# Side-chain substitutions in a minibinder against GL11981

The starting design is an 83-residue helical minibinder set against GL11981, a protein from the obscura group. All structures and outcomes here are computed by a structural model and remain unverified by experiment.

Target sequence: MERKPFLFKQYELGMETLFTFEDERMDKKSHPINGEAAYRDAAGNTHPVIRQFILRGGIVNYLGKVLLQRWTDWHNQTMQEDAVNLGEEEEYQKNRTAAKENLHKVVLELHTKLAEAHRHLKREMNDLFTYVMDKHELWNCKEYFKVKTVLELANKNLIKFAPPKLGD

Starting design: MAKSISDMSPEEFDKWIKKNKKIIKKEAGEETADTIINFLSGAFFNSNGKIKPLSTKELVKLLKLGEKVFDILEKELKKEKKK

The two are predicted to dock like this:
Amino acid sequence: MERKPFLFKQYELGMETLFTFEDERMDKKSHPINGEAAYRDAAGNTHPVIRQFILRGGIVNYLGKVLLQRWTDWHNQTMQEDAVNLGEEEEYQKNRTAAKENLHKVVLELHTKLAEAHRHLKREMNDLFTYVMDKHELWNCKEYFKVKTVLELANKNLIKFAPPKLGD
Amino acid sequence: MAKSISDMSPEEFDKWIKKNKKIIKKEAGEETADTIINFLSGAFFNSNGKIKPLSTKELVKLLKLGEKVFDILEKELKKEKKK
């Protein structure tokens, strides 16, 4: 039994635990000894922890959109390079070396941007996940469920839009 | 009226930000206010505002600005409740 697919390492301690943790939470029956109430006050102030849920959830959601944009740009440019390499364009055959070099350079630049966006989303997603899992009292509040949804989407995006390794 | 920003529905929050846009522009600057409003709307509504990609350094500044905007919006909410 091989235990270390590259993908499993990326979120073994993170998102899969988050997905199953709700079932364990329901089995134990939430017993909030002033759980959520300790984070709400009558003056209407947003507790600093809840503020972090909202703000960092937004950052993770934004970074997911950036990742999708970077993947799309890289993918489209790679398709254009593949068409030229298959010799489908007669003009590129005549000026083949310089045109192919320029196309490949652009693909590499886009791959670098894709990889940076992927690492950035992964870092912020993991940091937010750790933060949320430390706040047991809030696992039944609406802000937690919003963050959970954001983290689930971020994890799916990291899997779907992973940069392929260079030099296959 | 909601007791706090976190109690607002997505629609209530969007209205509250827009109602206080002038104060946000005064405290954070006009260009920055549009960026933070679009960011906060994305956080609550999952909306697709056109936010250009930002560096990690710029996102750290945006997070700090978001905390300031929360303070502004909470102060204005408390003023509205005293009326």

The binder's second and third helices lie against the target's helical stretch from Arg51 to Tyr62. Its N-terminal loop reaches target Arg40 and Lys142, and its central loop rests near target Tyr62 and Val66. Substitutions always refer to the binder, and each variant is made from, and compared with, the best design so far.

## S6H and A43P

What is the expected effect of S6H with A43P on binding?

Prediction: Binding is expected to diminish greatly. Loop residue Ser6 originally hydrogen-bonds to target Arg40 and Lys142, while Ala43 in helix 2 grazes target Ile54 and Gly58. The variant has no reliable pose, so contacts cannot explain the loss. The starting design stays.

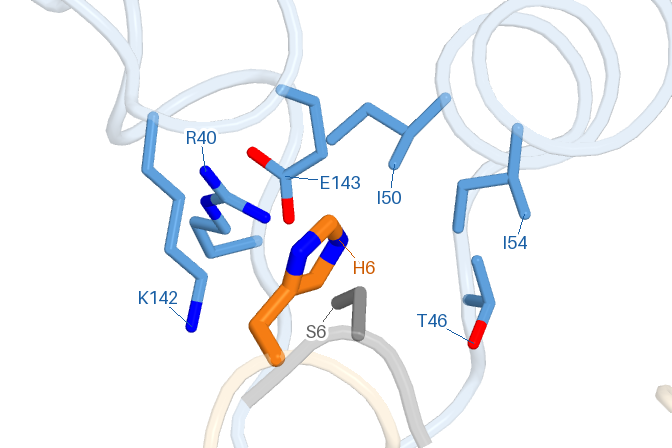
S6H overlaid on the earlier pose near target Arg40 and Lys142, with the old side chain gray, the new one orange and target residues blue. Each close-up shows one of several predicted models, with close polar atoms joined by dashes; the text follows the consensus of the predictions, so the two can differ.

## L54G and E74Y

Do L54G and E74Y sacrifice binding strength?

Prediction: Yes, much predicted strength is lost. Loop residue Leu54 rests on target Tyr62, and Glu74 in helix 3 hydrogen-bonds to target Thr46 and pairs with Arg51. Glycine removes a hydrophobic side chain and tyrosine removes a charge. Either could matter, but no dependable pose emerges, and both are dropped.

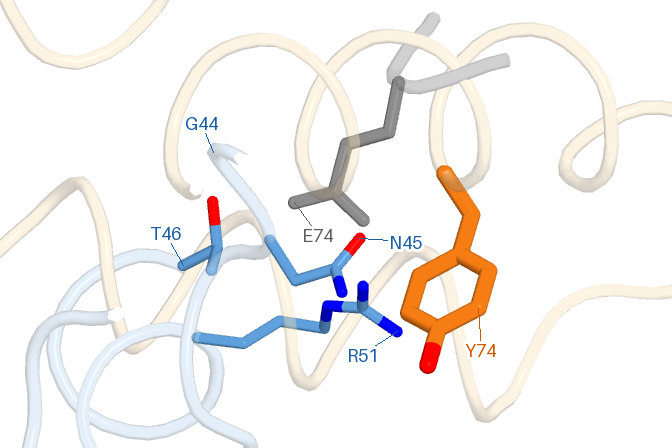
E74Y overlaid on the earlier pose near target Thr46 and Arg51.

## T35I and F39I

Are T35I and F39I deleterious to binding?

Prediction: No, they are modelled as advantageous, and both carry forward. In helix 2, Thr35 has no steady contact, whereas Ile35 packs against target Tyr62. Ile39 keeps the contacts of Phe39 with target Gly58 and Ile59, trading Leu55 for Tyr62. Branched hydrocarbon side chains plausibly suit this nonpolar patch, though neither substitution is tested alone. The binder's Leu54 also gains a backbone hydrogen bond to target His120.

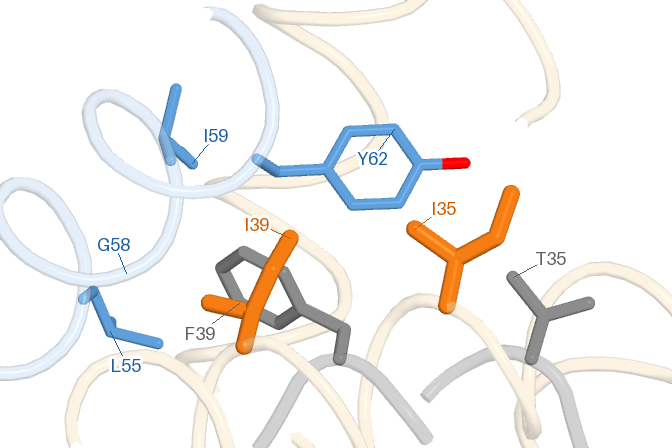
T35I and F39I beside target Leu55, Gly58, Ile59 and Tyr62.

## K52R and E74K

How are K52R and E74K expected to affect binding?

Prediction: They are expected to weaken it sharply, and neither is kept. Arg52 preserves the central loop's backbone hydrogen bond to target Tyr62. Lys74 hydrogen-bonds to target Asn45 but loses the glutamate's bonds to Thr46 and Arg51. Reversing the charge beside an arginine is the likelier cause.

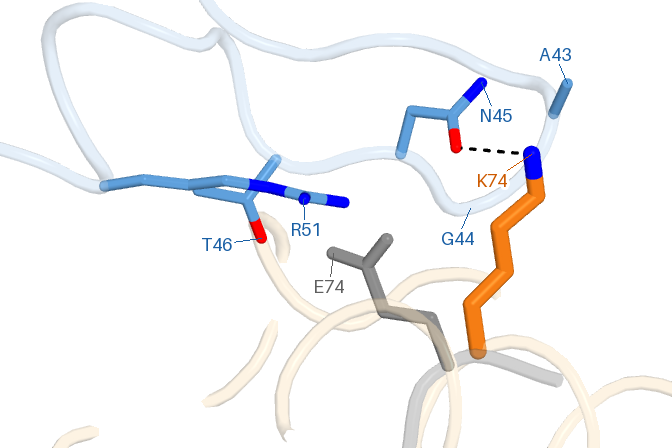
E74K beside target Asn45, Thr46 and Arg51.

## F44L and E74L

Is binding strength given up with F44L and E74L?

Prediction: Yes, a great deal in the model, so both are discarded. Phe44 in helix 2 lies against target Ile54 and Lys146. Leucine offers less surface there, and at position 74 its side chain cannot hydrogen-bond to target Thr46. Without a trustworthy pose, these explanations remain inferences.

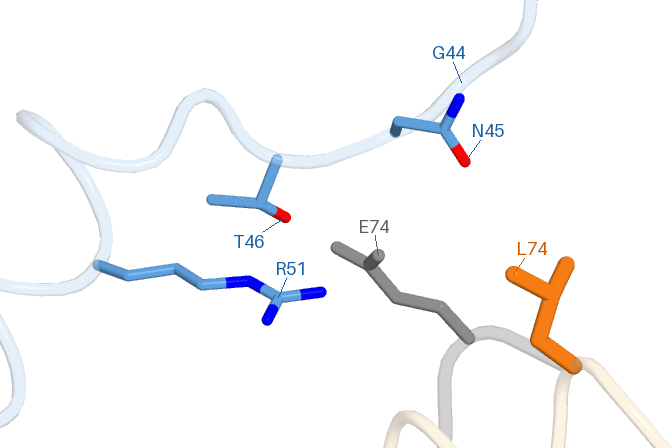
E74L overlaid on the earlier pose near target Thr46 and Arg51.

## L40A and F44D

Do L40A and F44D harm binding?

Prediction: Yes, severe harm is predicted, and neither is retained. Leu40 in helix 2 touches target Leu55. Shortening it while replacing Phe44 with a charged residue probably strips away hydrophobic packing, although the model cannot place this variant with confidence.

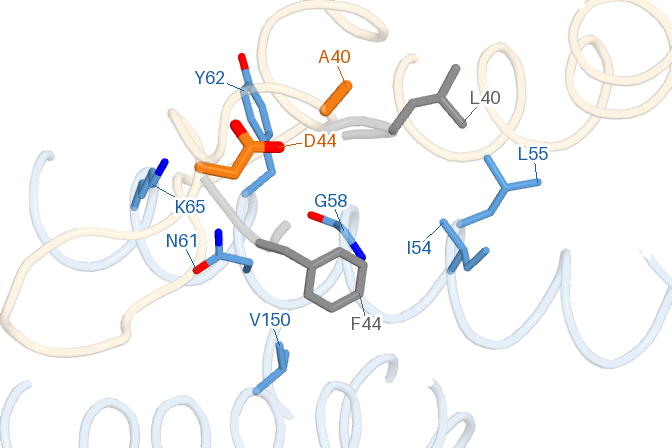
L40A and F44D overlaid on the earlier pose near target Ile54 and Leu55.

## F44Y and K52E

What should F44Y and K52E do to binding?

Prediction: Binding is expected to diminish, so the pair is set aside. Tyr44 only brushes target Ile54 and Lys146, where phenylalanine packs, perhaps because the added hydroxyl fits poorly. Glu52 retains the backbone bond to target Tyr62, but its reversed charge could also contribute.

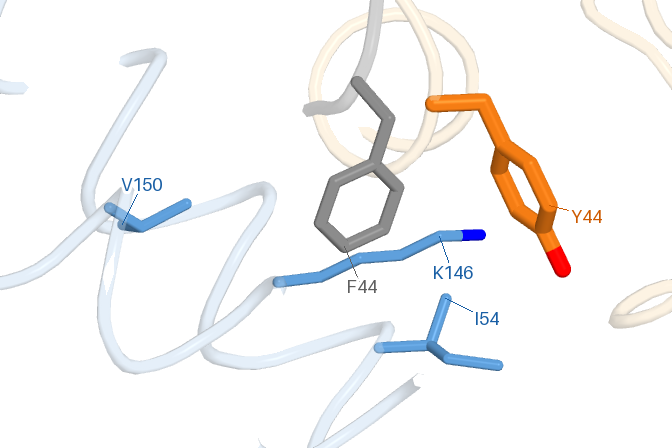
F44Y beside target Ile54, Lys146 and Val150.

## K52I and E74W

Do K52I and E74W cost binding strength?

Prediction: Yes, the computed cost is large, and both are dropped. No reliable pose is found. Lys52 bonds to target Tyr62 through its backbone, which isoleucine could also do, so suspicion falls more on bulky tryptophan replacing the carboxylate that meets target Thr46 and Arg51.

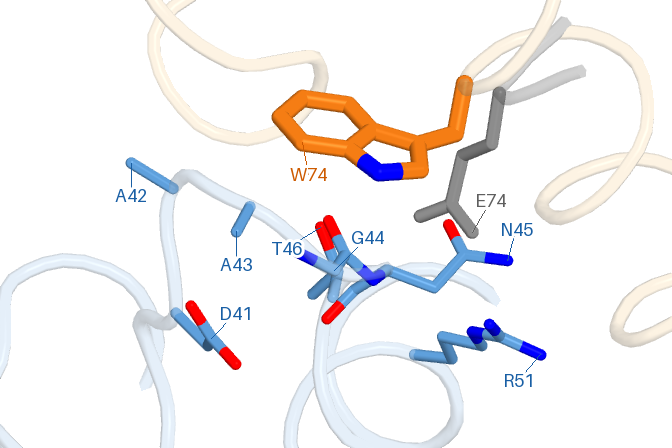
E74W near target Asn45, Thr46 and Arg51.

## S4M and F70I

Are S4M and F70I detrimental to binding?

Prediction: Yes, they are modelled as strongly detrimental, and neither is kept. In the N-terminal loop, Met4 touches target Arg40 where serine touches Gly44. In helix 3, Ile70 holds target Arg51 and Leu55 but loses Thr46 and Ile54, suggesting that the broad phenyl ring spans this site better. The binder's Glu67 also loses a salt bridge to target Arg51.

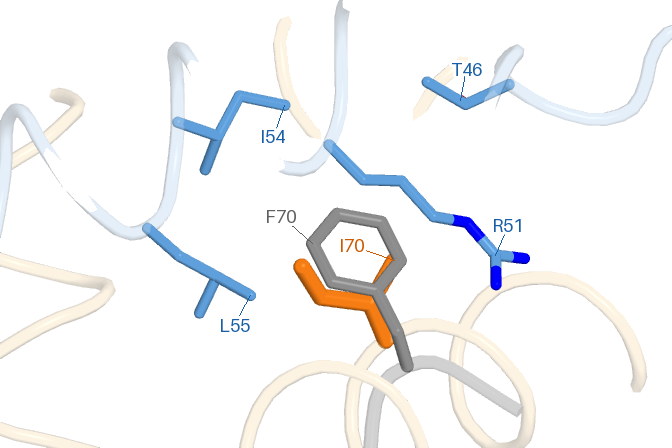
F70I beside target Thr46, Arg51, Ile54 and Leu55.

## S6H and K81Q

What effect on binding is expected from S6H with K81Q?

Prediction: Binding is expected to improve, and this becomes the best design so far. His6 gives up the serine's bond to target Arg40 but packs against Tyr39, Thr46 and Glu143, hydrogen-bonds to Glu143, and makes backbone bonds to Thr46 and Lys142. The binder's Asp7 now pairs with target Arg40.

Near the end of helix 3, Lys81 grazes target Ala43, while Gln81 makes no lasting contact. The polar histidine ring therefore seems the likelier contributor, though it is not isolated and fares badly with A43P in the starting design.

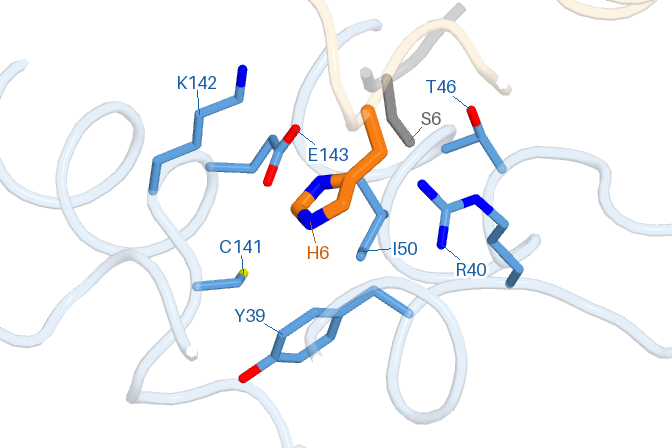
S6H among target Tyr39, Thr46, Lys142 and Glu143.

## D7Q and E74F

Do D7Q and E74F sacrifice binding strength?

Prediction: Yes, predicted strength falls steeply, so both are rejected. Glutamine lacks the charge for Asp7's salt bridge to target Arg40, and phenylalanine cannot reproduce Glu74's hydrogen bonds to target Thr46. Either loss might explain why no dependable pose appears.

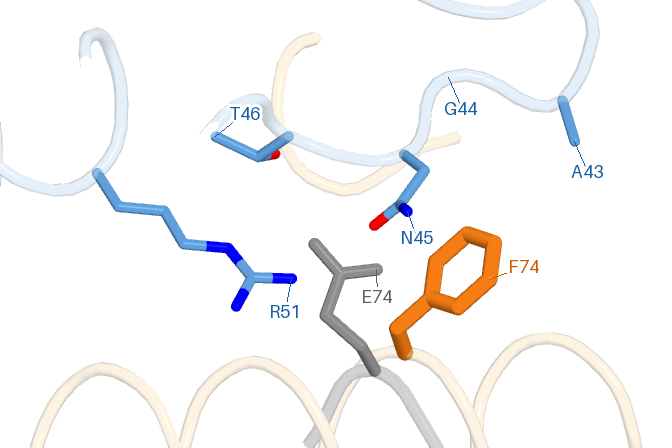
E74F near target Asn45, Thr46 and Arg51.

## E67Y and E74R

Are E67Y and E74R deleterious to binding?

Prediction: Yes, severely so in the model, and neither carries forward. Glu67 in helix 3 hydrogen-bonds to target Gln52, and Glu74 to Thr46. Removing both acids and adding a positive charge near target Arg51 is plausibly unfavorable, but the pose is too uncertain to show it.

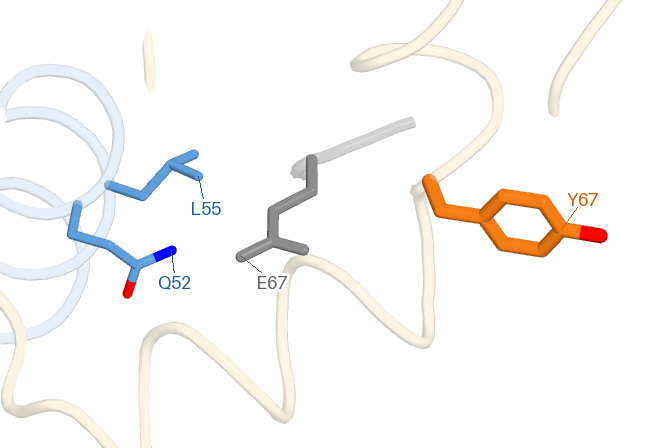
E67Y overlaid on the earlier pose near target Gln52 and Leu55.

## A43P and P53D

How should A43P and P53D affect binding?

Prediction: They are expected to enhance it, and both join the best design so far. Ala43 only skims target Asn61 and Lys65, whereas Pro43 packs against Asn61. In the central loop, Pro53 grazes target Val66 and Arg70. Asp53 settles against Val66 and Ala117 and hydrogen-bonds to His120, which may outweigh repulsion from nearby Glu116.

His6 and Pro43 now coexist, so their earlier poor showing appears to depend on the surrounding sequence.

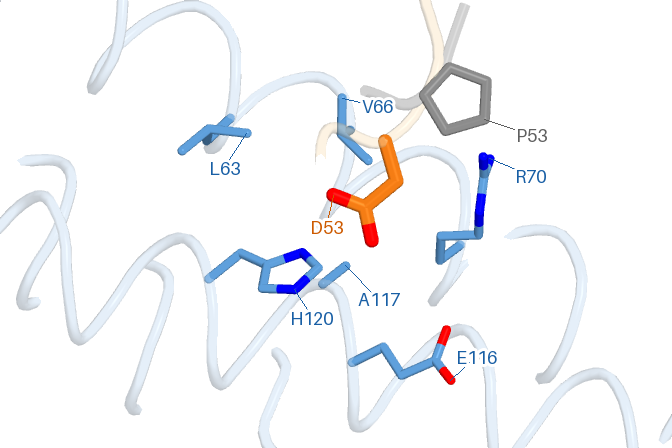
P53D beside target Val66, Glu116, Ala117 and His120.

## F13S and D53E

Is binding strength lost with F13S and D53E?

Prediction: Yes, modelled strength declines, and both are discarded. Glu53 stays near the like charge of target Glu116 but loses the aspartate's packing and His120 bond, suggesting that it is too long. Phe13 in helix 1 grazes target Ile54, while Ser13 has no steady contact and might also loosen the binder's fold.

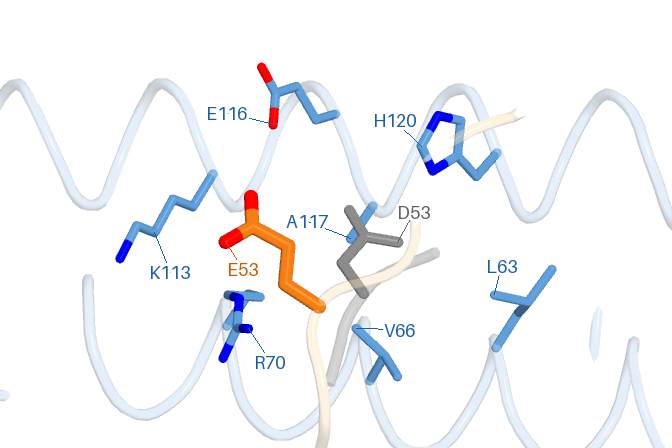
D53E beside target Val66, Glu116, Ala117 and His120.

## I39L and E74P

Do I39L and E74P impair binding?

Prediction: Yes, heavy impairment is predicted, and neither is kept. Ile39 packs against target Leu55, Gly58 and Ile59, and leucine is a modest change of shape. Proline removes Glu74's carboxylate and may distort helix 3, making it the stronger suspect, although no reliable pose supports this.

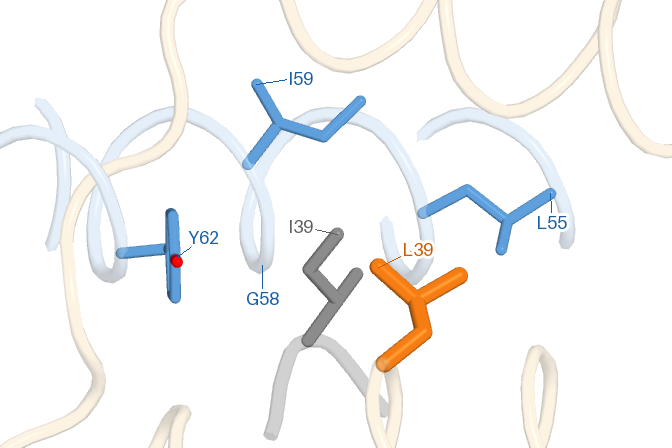
I39L overlaid on the earlier pose near target Leu55, Gly58, Ile59 and Tyr62.

## What this target wants from a binder

The overall best design carries S6H, T35I, F39I, A43P, P53D and K81Q. Its interface is modelled with confidence, and it is predicted to bind far better than the starting design.

Final design: MAKSIHDMSPEEFDKWIKKNKKIIKKEAGEETADIIINILSGPFFNSNGKIKDLSTKELVKLLKLGEKVFDILEKELKKEQKK

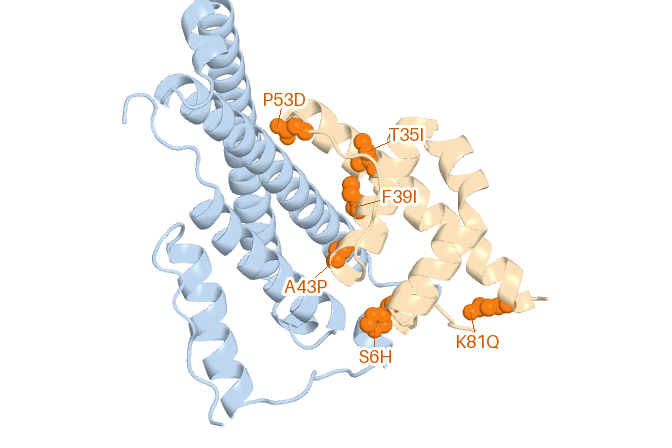
The final complex, with the target pale blue, the binder pale orange and side chains that differ from the start as orange spheres.

The predictions favor a hydrophobic center: binder Ile35 and Leu54 on target Tyr62, Ile39 and Leu63 on target Leu55 and Ile59, and phenylalanines at binder positions 44 and 70. Compact Pro43 fits against target Asn61 in this setting.

Around that center, they favor polar partners: binder His6 by target Lys142 and Glu143, Asp7 at target Arg40, and a short acid at position 53 for target His120. Along helix 3, binder Glu67, Asp71 and Glu74 meet target Gln52, Arg51 and Thr46, respectively.

Above all, the predictions argue against replacing Glu74, since every variant that does so fares far worse, though always with a second substitution. With the same caveat, they discourage replacing Phe44, shrinking Phe70 or lengthening Asp53.